Designing a nanobody against an antibiotic biosynthesis monooxygenase

The target is a protein from Bacteroidota annotated as an antibiotic biosynthesis monooxygenase, and the sequence used may be just one domain of it.

Target sequence: MEKEVIVKWTIKETETAEILKLLPALAEATKKEPGNVYYAIYQSETNPHELILHERYTDAQAQEDHKNSAHYQAIVAGKIIPHLEAREVYVVKQLF

The binder is a nanobody, a single antibody variable domain of 112 residues.

Starting sequence: EVQLVESGGGLVQAGGSLRLSCVASGITIRDDQMAWYRQPPGNERDWVATIRGSKTFYADSVKGRFTVSRDNAKNTLYLQMNSLEPEDTATYYCWDTDKLIWGQGTLVTVSS

This is the structural model for those sequences.
């Protein structure tokens, strides 16, 4: 079964500019994963420190492969997550 | 009260070893991605090691010398540090990646 997640990152205000610089490389590497079906990063138009990620993977193992990847661990876990005020993950199923 | 409390830091000679512990209270870390970071004096906090399920990941600077592990029965994260170098001098922090909780830190000083 495909795995689909919506993630909201609330970044500490002083860190947002530096975090944004990391996103192109993260997105490029993630889209090259064999099991990544979709990957998009959105910035809120009303709060520049809030990002929404929309991710879809071919199955549960593909999502695990993403979390275990060099780019996820070096960029997301290593450099982004420690600078967040909040991180919300919604595991979802498409209805329509 | 939710806390991550590090211990085991201290002064050690280059080439020596230390084991750091991070005891969690108020939360259970069994299913969480846990990590160690370090902050050298006057520098930013740098990633050291991560444990996620049965998988471990290491910064290049510590690979082969440091080992992260966890004891779920004791709700405790460990960092075994071997072949210590003066460049390893830092305050070491425990981090719960899923819950966004920092420990208070434990100082490691490696003398030449």
């Amino acid at each position: 079964m495909e795995k689909e997640v919506i993630v909201k990152w609330t970044i500490k205000e002083t860190e947002t500019a530096e975090i944004l610089k990391l996103l192109p490389a993260l997105a490029e590497a993630t889209k090259k994963e064999p099991g990544n079906v979709y990957y998009a990063i959105y910035q809120s138009e009303t709060n520049p420190h809030e990002l929404i990620l929309h991710e879809r993977y071919t199955d549960a193992q593909a999502q695990e492969d993403h979390k275990n990847s060099a780019h996820y661990q070096a960029i997301v876990a290593g450099k982004i997550i420690p600078h967040l005020e909040a991180r919300e993950v919604y595991v979802v199923k498409q209805l329509f | 009260e939710v806390q991550l409390v590090e211990s085991g830091g201290g002064l050690v000679q280059a080439g020596g070893s230390l084991r750091l512990s991070c005891v969690a209270s108020g939360i259970t870390i069994r299913d969480d991605q846990m990590a160690w970071y370090r902050q050298p004096p006057g520098n930013e906090r740098d990633w050291v090691a991560t444990i996620r399920g049965s998988k471990t990941f290491y910064a290049d600077s510590v690979k082969g010398r440091f080992t992260v592990s966890r004891d779920n029965a004791k709700n405790t994260l460990y960092l075994q540090m071997n072949s210590l170098e003066p460049e390893d001098t830092a305050t070491y922090y425990c981090w719960d990646t899923d819950k966004l909780i920092w420990g208070q830190g434990t100082l490691v000083t490696v003398s030449s």

The site on the target runs from a helical stretch (Lys67, Asn68, Tyr72, Gln73, Ala77, Gly78) through a loop (Ile81 to Leu84) into a strand (Glu85 to Arg87). Numbering is sequential along each chain and follows no antibody scheme. All structures and binding outcomes here come from calculation, and none has been measured.

Each variant is made from and compared with the baseline, the best design so far. Substitutions are always in the nanobody.

1. Arg52Ile changes a CDR2 arginine that forms a salt bridge with the target's Glu64, hydrogen-bonds to Asn68 and lies against Lys67 despite their like charges. The variant is predicted to bind more weakly. No reliable pose emerges, plausibly because isoleucine cannot supply polar contacts.

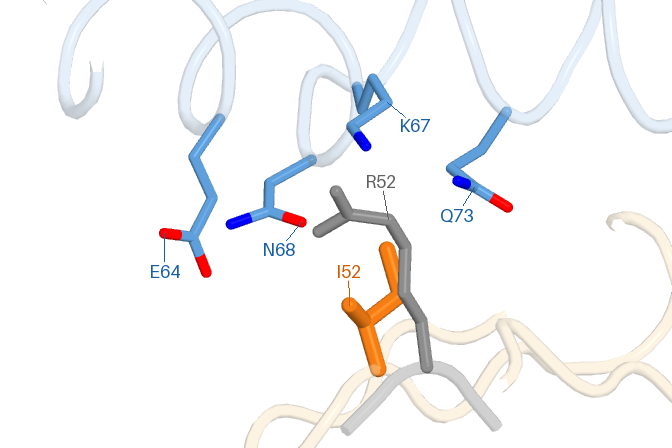
Arg52Ile near Glu64, Lys67, Asn68 and Gln73, with the old side chain gray, the new one orange and target residues blue. Throughout, dashed lines are the polar contacts of just the one model drawn; some don't hold up in repeat predictions, and the text doesn't count them.

2. Arg52Tyr puts an aromatic ring in the same place, by the target's Glu64, Lys67 and Asn68. The calculation disfavors it, and the pose is uncertain. Tyrosine can hydrogen-bond, but its long, rigid side chain may put the hydroxyl in the wrong spot.

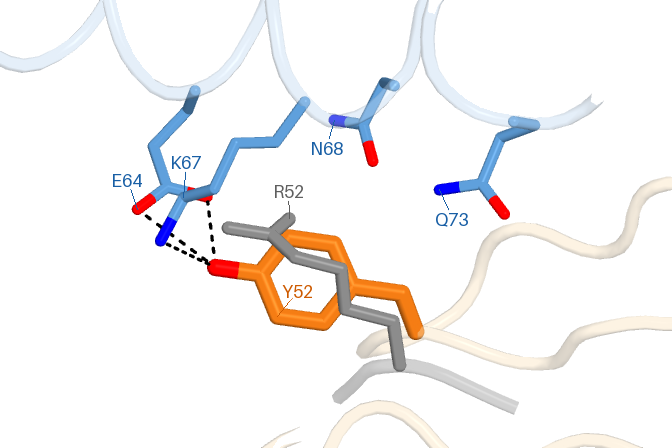
Arg52Tyr beside target Glu64, Lys67, Asn68 and Gln73.

3. Thr97Gly removes a CDR3 side chain that rests on the target's Ile81. This is predicted to impair binding, and the nanobody cannot be placed with confidence. Glycine offers nothing in exchange for the lost contact and may loosen the loop.

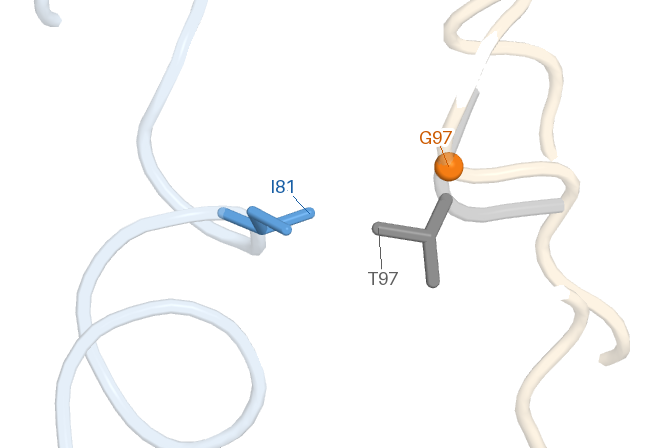
Thr97Gly beside target Ile81.

4. Phe57Met/Thr97Glu alters both the CDR2 ring lying against the target's Asn68 and Gln73 and the threonine touching Ile81. The pair is disfavored by the calculation. No dependable pose results; both new side chains are flexible and may be costly to fix in place, but either could be responsible.

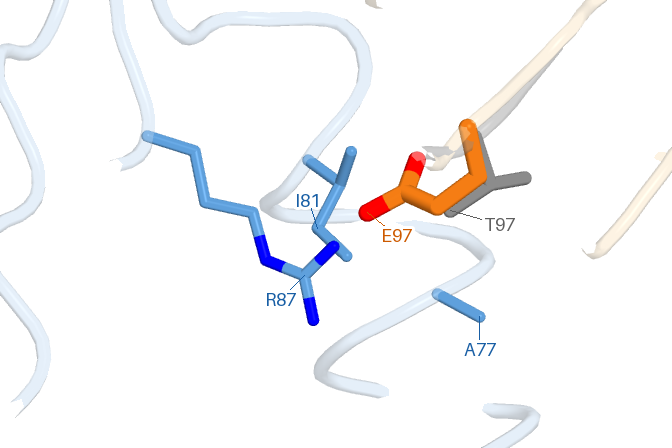
Thr97Glu, overlaid on the earlier design's pose, with target Ala77, Ile81 and Arg87.

5. Arg52Asn/Phe57Gln puts amides at two CDR2 positions that together touch the target's Glu64, Lys67, Asn68 and Gln73. Weaker binding is predicted, with no settled pose. The combined loss of reach and hydrophobic surface is a possible cause.

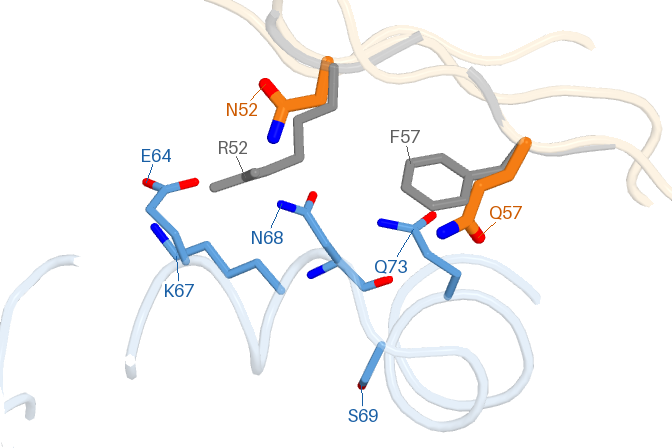
Arg52Asn/Phe57Gln, overlaid on the earlier design's pose, with target Glu64, Lys67, Asn68, Ser69 and Gln73.

6. Arg52Gln/Phe57Asp changes the same two residues flanking the target's Asn68. The calculation disfavors the variant and leaves its placement unclear. Swapping a cation and a ring for an amide and an acid may suit the neighborhood of the target's acidic Glu64 poorly.

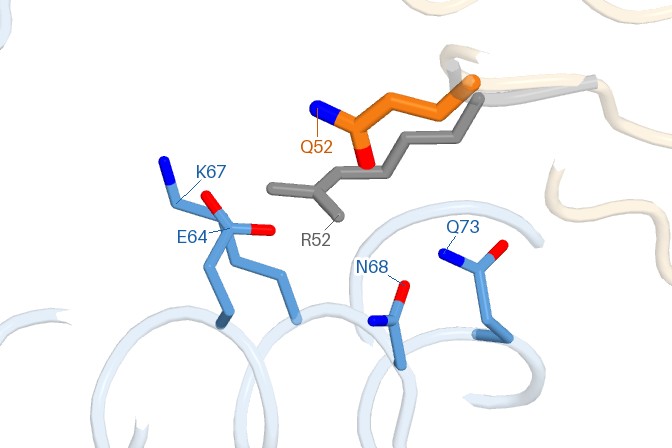
Arg52Gln, overlaid on the earlier design's pose, with target Glu64, Lys67, Asn68 and Gln73.

7. In CDR3, Asp98Gly/Leu100Tyr replaces an aspartate salt-bridged to the target's Arg87 and a leucine that only grazes Ile81, Leu84 and Glu85. The variant is predicted to bind more weakly. Its pose is unresolved, and the lost charge pair cannot be separated from the added bulk. The starting design remains the baseline.

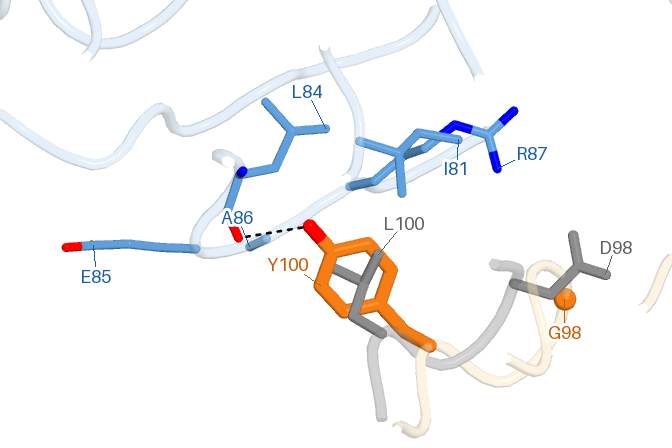
Asp98Gly/Leu100Tyr with target Ile81, Leu84, Glu85, Ala86 and Arg87.

8. Lys55His/Leu100Met changes a CDR2 lysine lying against the target's Asn68, along with that lightly engaged leucine. The pair is predicted to improve binding and becomes the baseline. His55 keeps the Asn68 contact, while Met100 settles onto the target's Leu84. Unbranched methionine may reach this hydrophobic spot more easily, though histidine could contribute too.

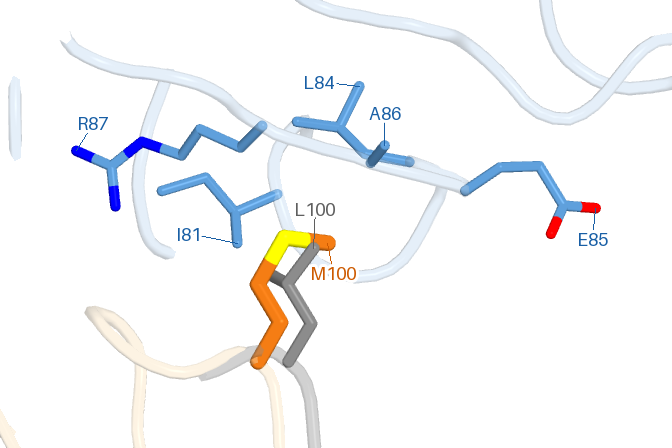
Leu100Met with target Ile81, Leu84, Glu85, Ala86 and Arg87.

9. Phe57Ile/Thr97Val replaces the ring against the target's Asn68 and Gln73, and the threonine, which touches Ile81 and now hydrogen-bonds through its backbone to Arg87. The calculation disfavors this variant. Both new side chains keep the old packing partners, and the nanobody's Trp47 and Thr50 gain contacts with Gln73. The Arg87 bond disappears, however, which may outweigh those gains.

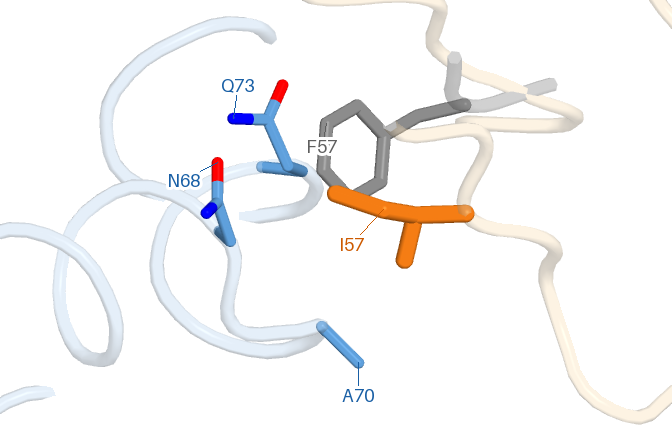
Phe57Ile with target Asn68, Ala70 and Gln73.

10. Gln33Asp/Thr50Ile changes two neighbors of the target's Gln73: a CDR1 glutamine hydrogen-bonded to it and a CDR2 threonine that just brushes it. The variant is predicted to bind more tightly, and both substitutions are carried forward. Ile50 sits against Gln73, while Asp33 has no lasting partner. Better packing may compensate for the lost hydrogen bond, although neither substitution is tested alone.

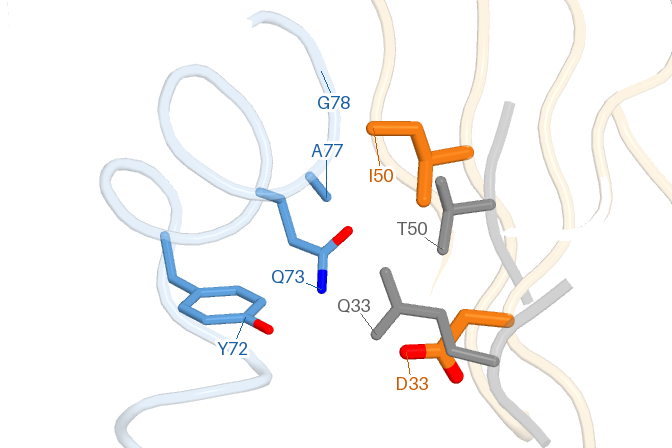
Gln33Asp/Thr50Ile with target Tyr72, Gln73, Ala77 and Gly78.

11. Arg52Tyr/Phe57Tyr replaces the arginine contacting the target's Glu64, Lys67 and Asn68, and adds a hydroxyl to the ring against Asn68 and Gln73. Binding is predicted to be far weaker, with no trustworthy pose. Tyr52 was already disfavored alone, so this says little about Tyr57.

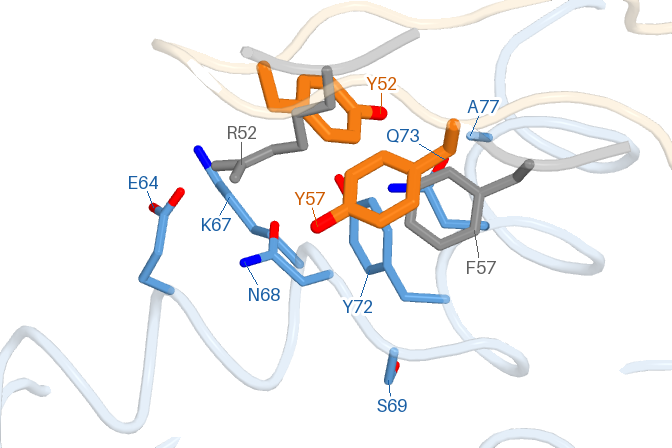
Arg52Tyr/Phe57Tyr with target Glu64, Lys67, Asn68, Tyr72 and Gln73 among the residues drawn.

12. His55Ser/Trp95Val shrinks the histidine on the target's Asn68 and a CDR3 tryptophan on Pro82. The change is predicted to impair binding. Ser55 hardly reaches Asn68, Val95 has no stable contact, and the nanobody shifts. Its framework residues Tyr37 and Trp47 leave the target's Gly78 and Ala74. New contacts, including a salt bridge from Asp33 to the target's Lys67, apparently cannot make up for the lost surface.

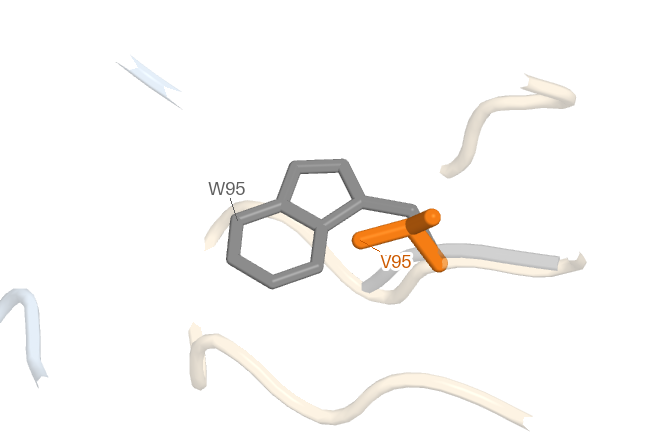
Trp95Val, with the old binder overlaid on the new pose and no target residue near enough to draw.

13. Arg52His/His55Thr changes the arginine paired with the target's Glu64 and the histidine on Asn68. Predicted binding is about the same, so the baseline stays. His52 hydrogen-bonds to Glu64 and contacts Lys67, Asn68 and Gln73, while Thr55 hydrogen-bonds to Asn68. The nanobody's Phe57 also reaches the target's Ser69 and Ala70. In this combination, a compact polar ring seems able to stand in for arginine.

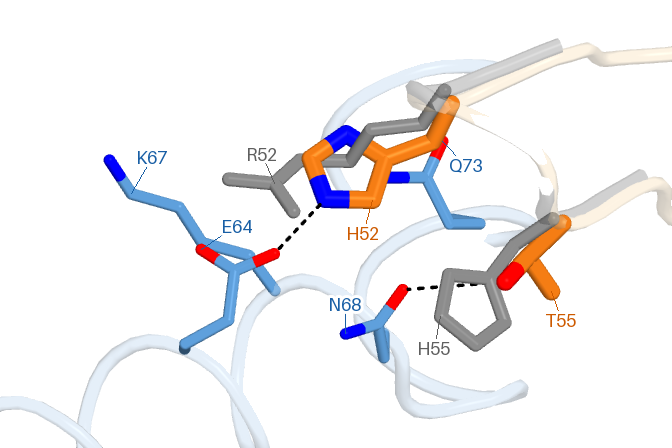
Arg52His/His55Thr with target Glu64, Lys67, Asn68 and Gln73.

14. Arg52Asn alone replaces the arginine that spans the target's Glu64, Lys67 and Asn68. It is strongly disfavored by the calculation, and no clear pose is found. Polarity alone seems insufficient: asparagine has neither arginine's reach nor histidine's ring surface.

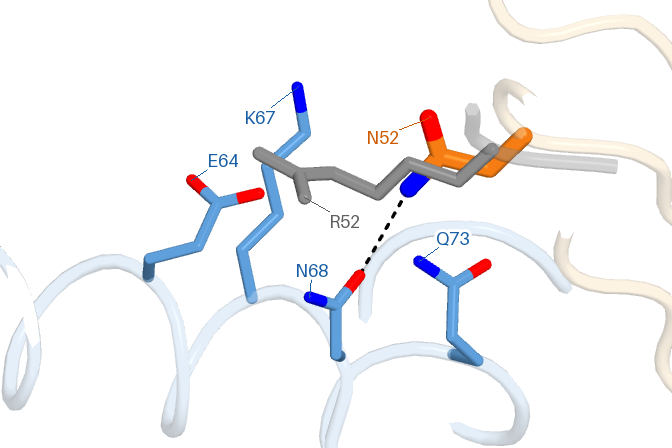
Arg52Asn with target Glu64, Lys67, Asn68 and Gln73.

15. Thr97Asp puts an acid in place of the threonine touching the target's Ile81. The substitution is predicted to improve binding and enters the baseline. Asp97 makes a salt bridge and a backbone hydrogen bond with the target's Arg87, a likely source of the gain. The pose also shifts: Asp33 pairs with the target's Lys67, Trp47 moves from Ala74 to Gln73, and Tyr37 releases Gly78. One substitution can thus rearrange contacts across an interface.

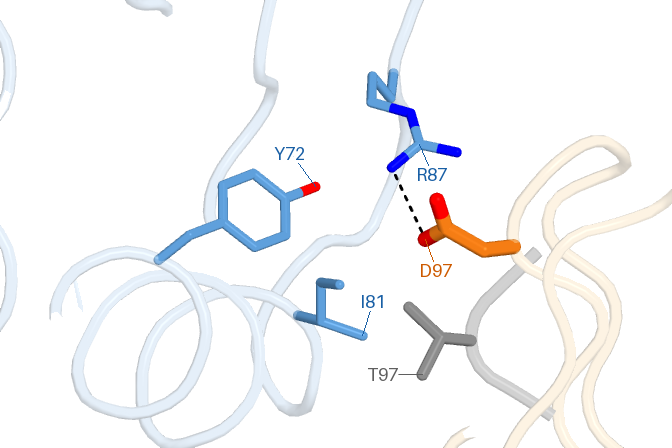
Thr97Asp with target Tyr72, Ile81 and Arg87.

16. Arg52Tyr/Asp97Glu lengthens the acid paired with the target's Arg87 and replaces the arginine, which now lies against Lys67 and Tyr72 and hydrogen-bonds to Gln73 and the Lys67 backbone. The variant is predicted to bind far more weakly. Its pose is undetermined, and given the history of Tyr52, the effect of Glu97 remains open.

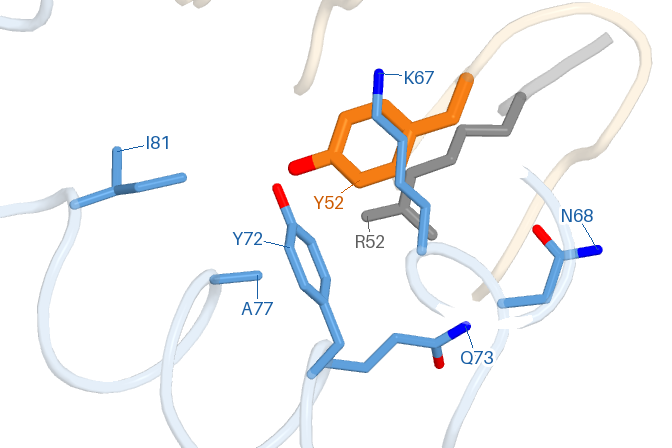
Arg52Tyr with target Lys67, Asn68, Tyr72, Gln73, Ala77 and Ile81.

17. Asp97Tyr exchanges the acid bridged to the target's Arg87 for a large neutral ring. The calculation disfavors it. Tyr97 keeps the backbone bond to Arg87, touches Ala77 and Ile81, and hydrogen-bonds to the Ala77 backbone. The pose shifts and the nanobody's Asp46 pairs with the target's Lys79, but the salt bridges to Arg87 and Lys67 are lost. Those charge pairs appear to be worth more than their replacements.

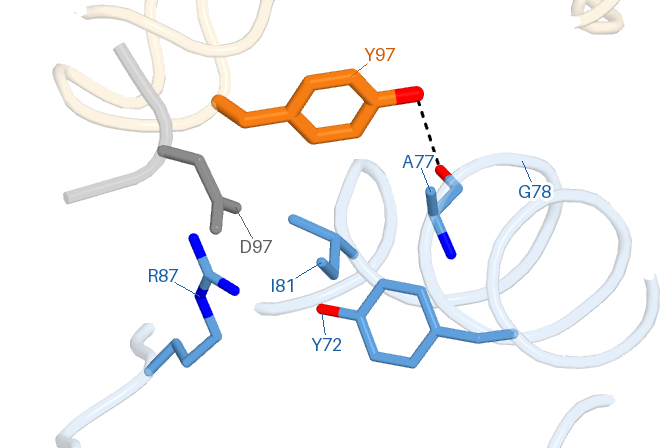
Asp97Tyr with target Tyr72, Ala77, Gly78, Ile81 and Arg87.

18. Phe57Leu/Asp98Asn changes the ring on the target's Asn68 and an aspartate now only marginally in contact with Arg87. Predicted binding is essentially unchanged, and the baseline is kept. Leu57 touches Asn68 and Gln73, Asn98 stays peripheral, and Arg52 loses its contacts with the target's Tyr72 and Gln73. With Asp97 engaging Arg87, the charge at position 98 may be dispensable.

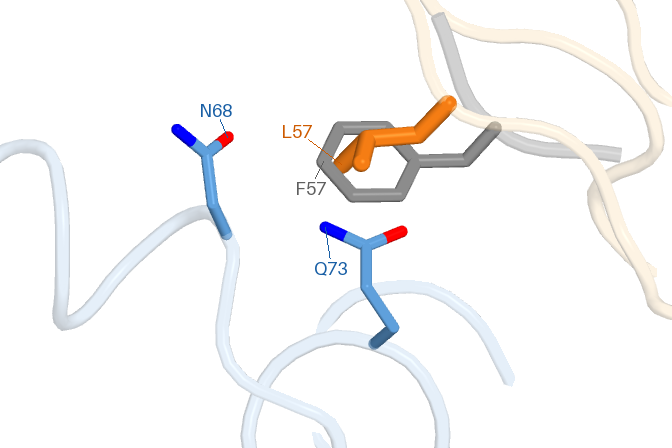
Phe57Leu with target Asn68 and Gln73.

The best design is variant 15, which carries Gln33Asp/Thr50Ile/Lys55His/Thr97Asp/Leu100Met. It is predicted to bind far more tightly than the starting design, and its interface is modelled with confidence.

Final sequence: EVQLVESGGGLVQAGGSLRLSCVASGITIRDDDMAWYRQPPGNERDWVAIIRGSHTFYADSVKGRFTVSRDNAKNTLYLQMNSLEPEDTATYYCWDDDKMIWGQGTLVTVSS

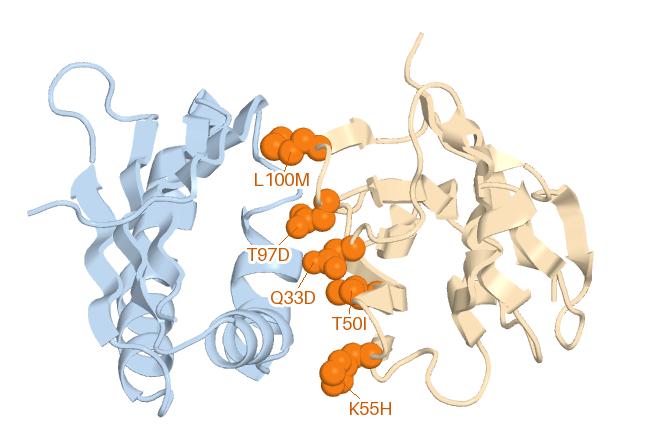
The final complex, with the target pale blue, the nanobody pale orange and side chains that differ from the start as orange spheres.

For this target, the predictions favor acids facing the basic residues at either end of the site: Asp97 at the target's Arg87 and Asp33 at its Lys67. Only Asp97 shows a predicted benefit as a lone substitution.

Between these charges, the models favor large aromatic and hydrophobic side chains. The nanobody's Trp95 and Trp102 cover the target's Ile81, and Met100 lies along Leu84, Ala86 and Arg87. The framework also helps carry the interface, with Tyr37 on the target's Ala77 and Pro82 and Trp47 on Gln73 and Ala77, each also hydrogen-bonding to target backbone.

Along the helical stretch, position 52 needs a side chain that both packs and hydrogen-bonds in a fitting shape, either arginine or, together with Thr55, histidine. His55 and Phe57 cover the target's Asn68, and leucine is tolerated at 57 alongside Asn98.

The predictions argue against isoleucine, tyrosine or asparagine at 52, and against glycine or tyrosine at 97. Polar residues at 57 and a small residue at 95 also call for caution, though they are disfavored only in combination with other substitutions.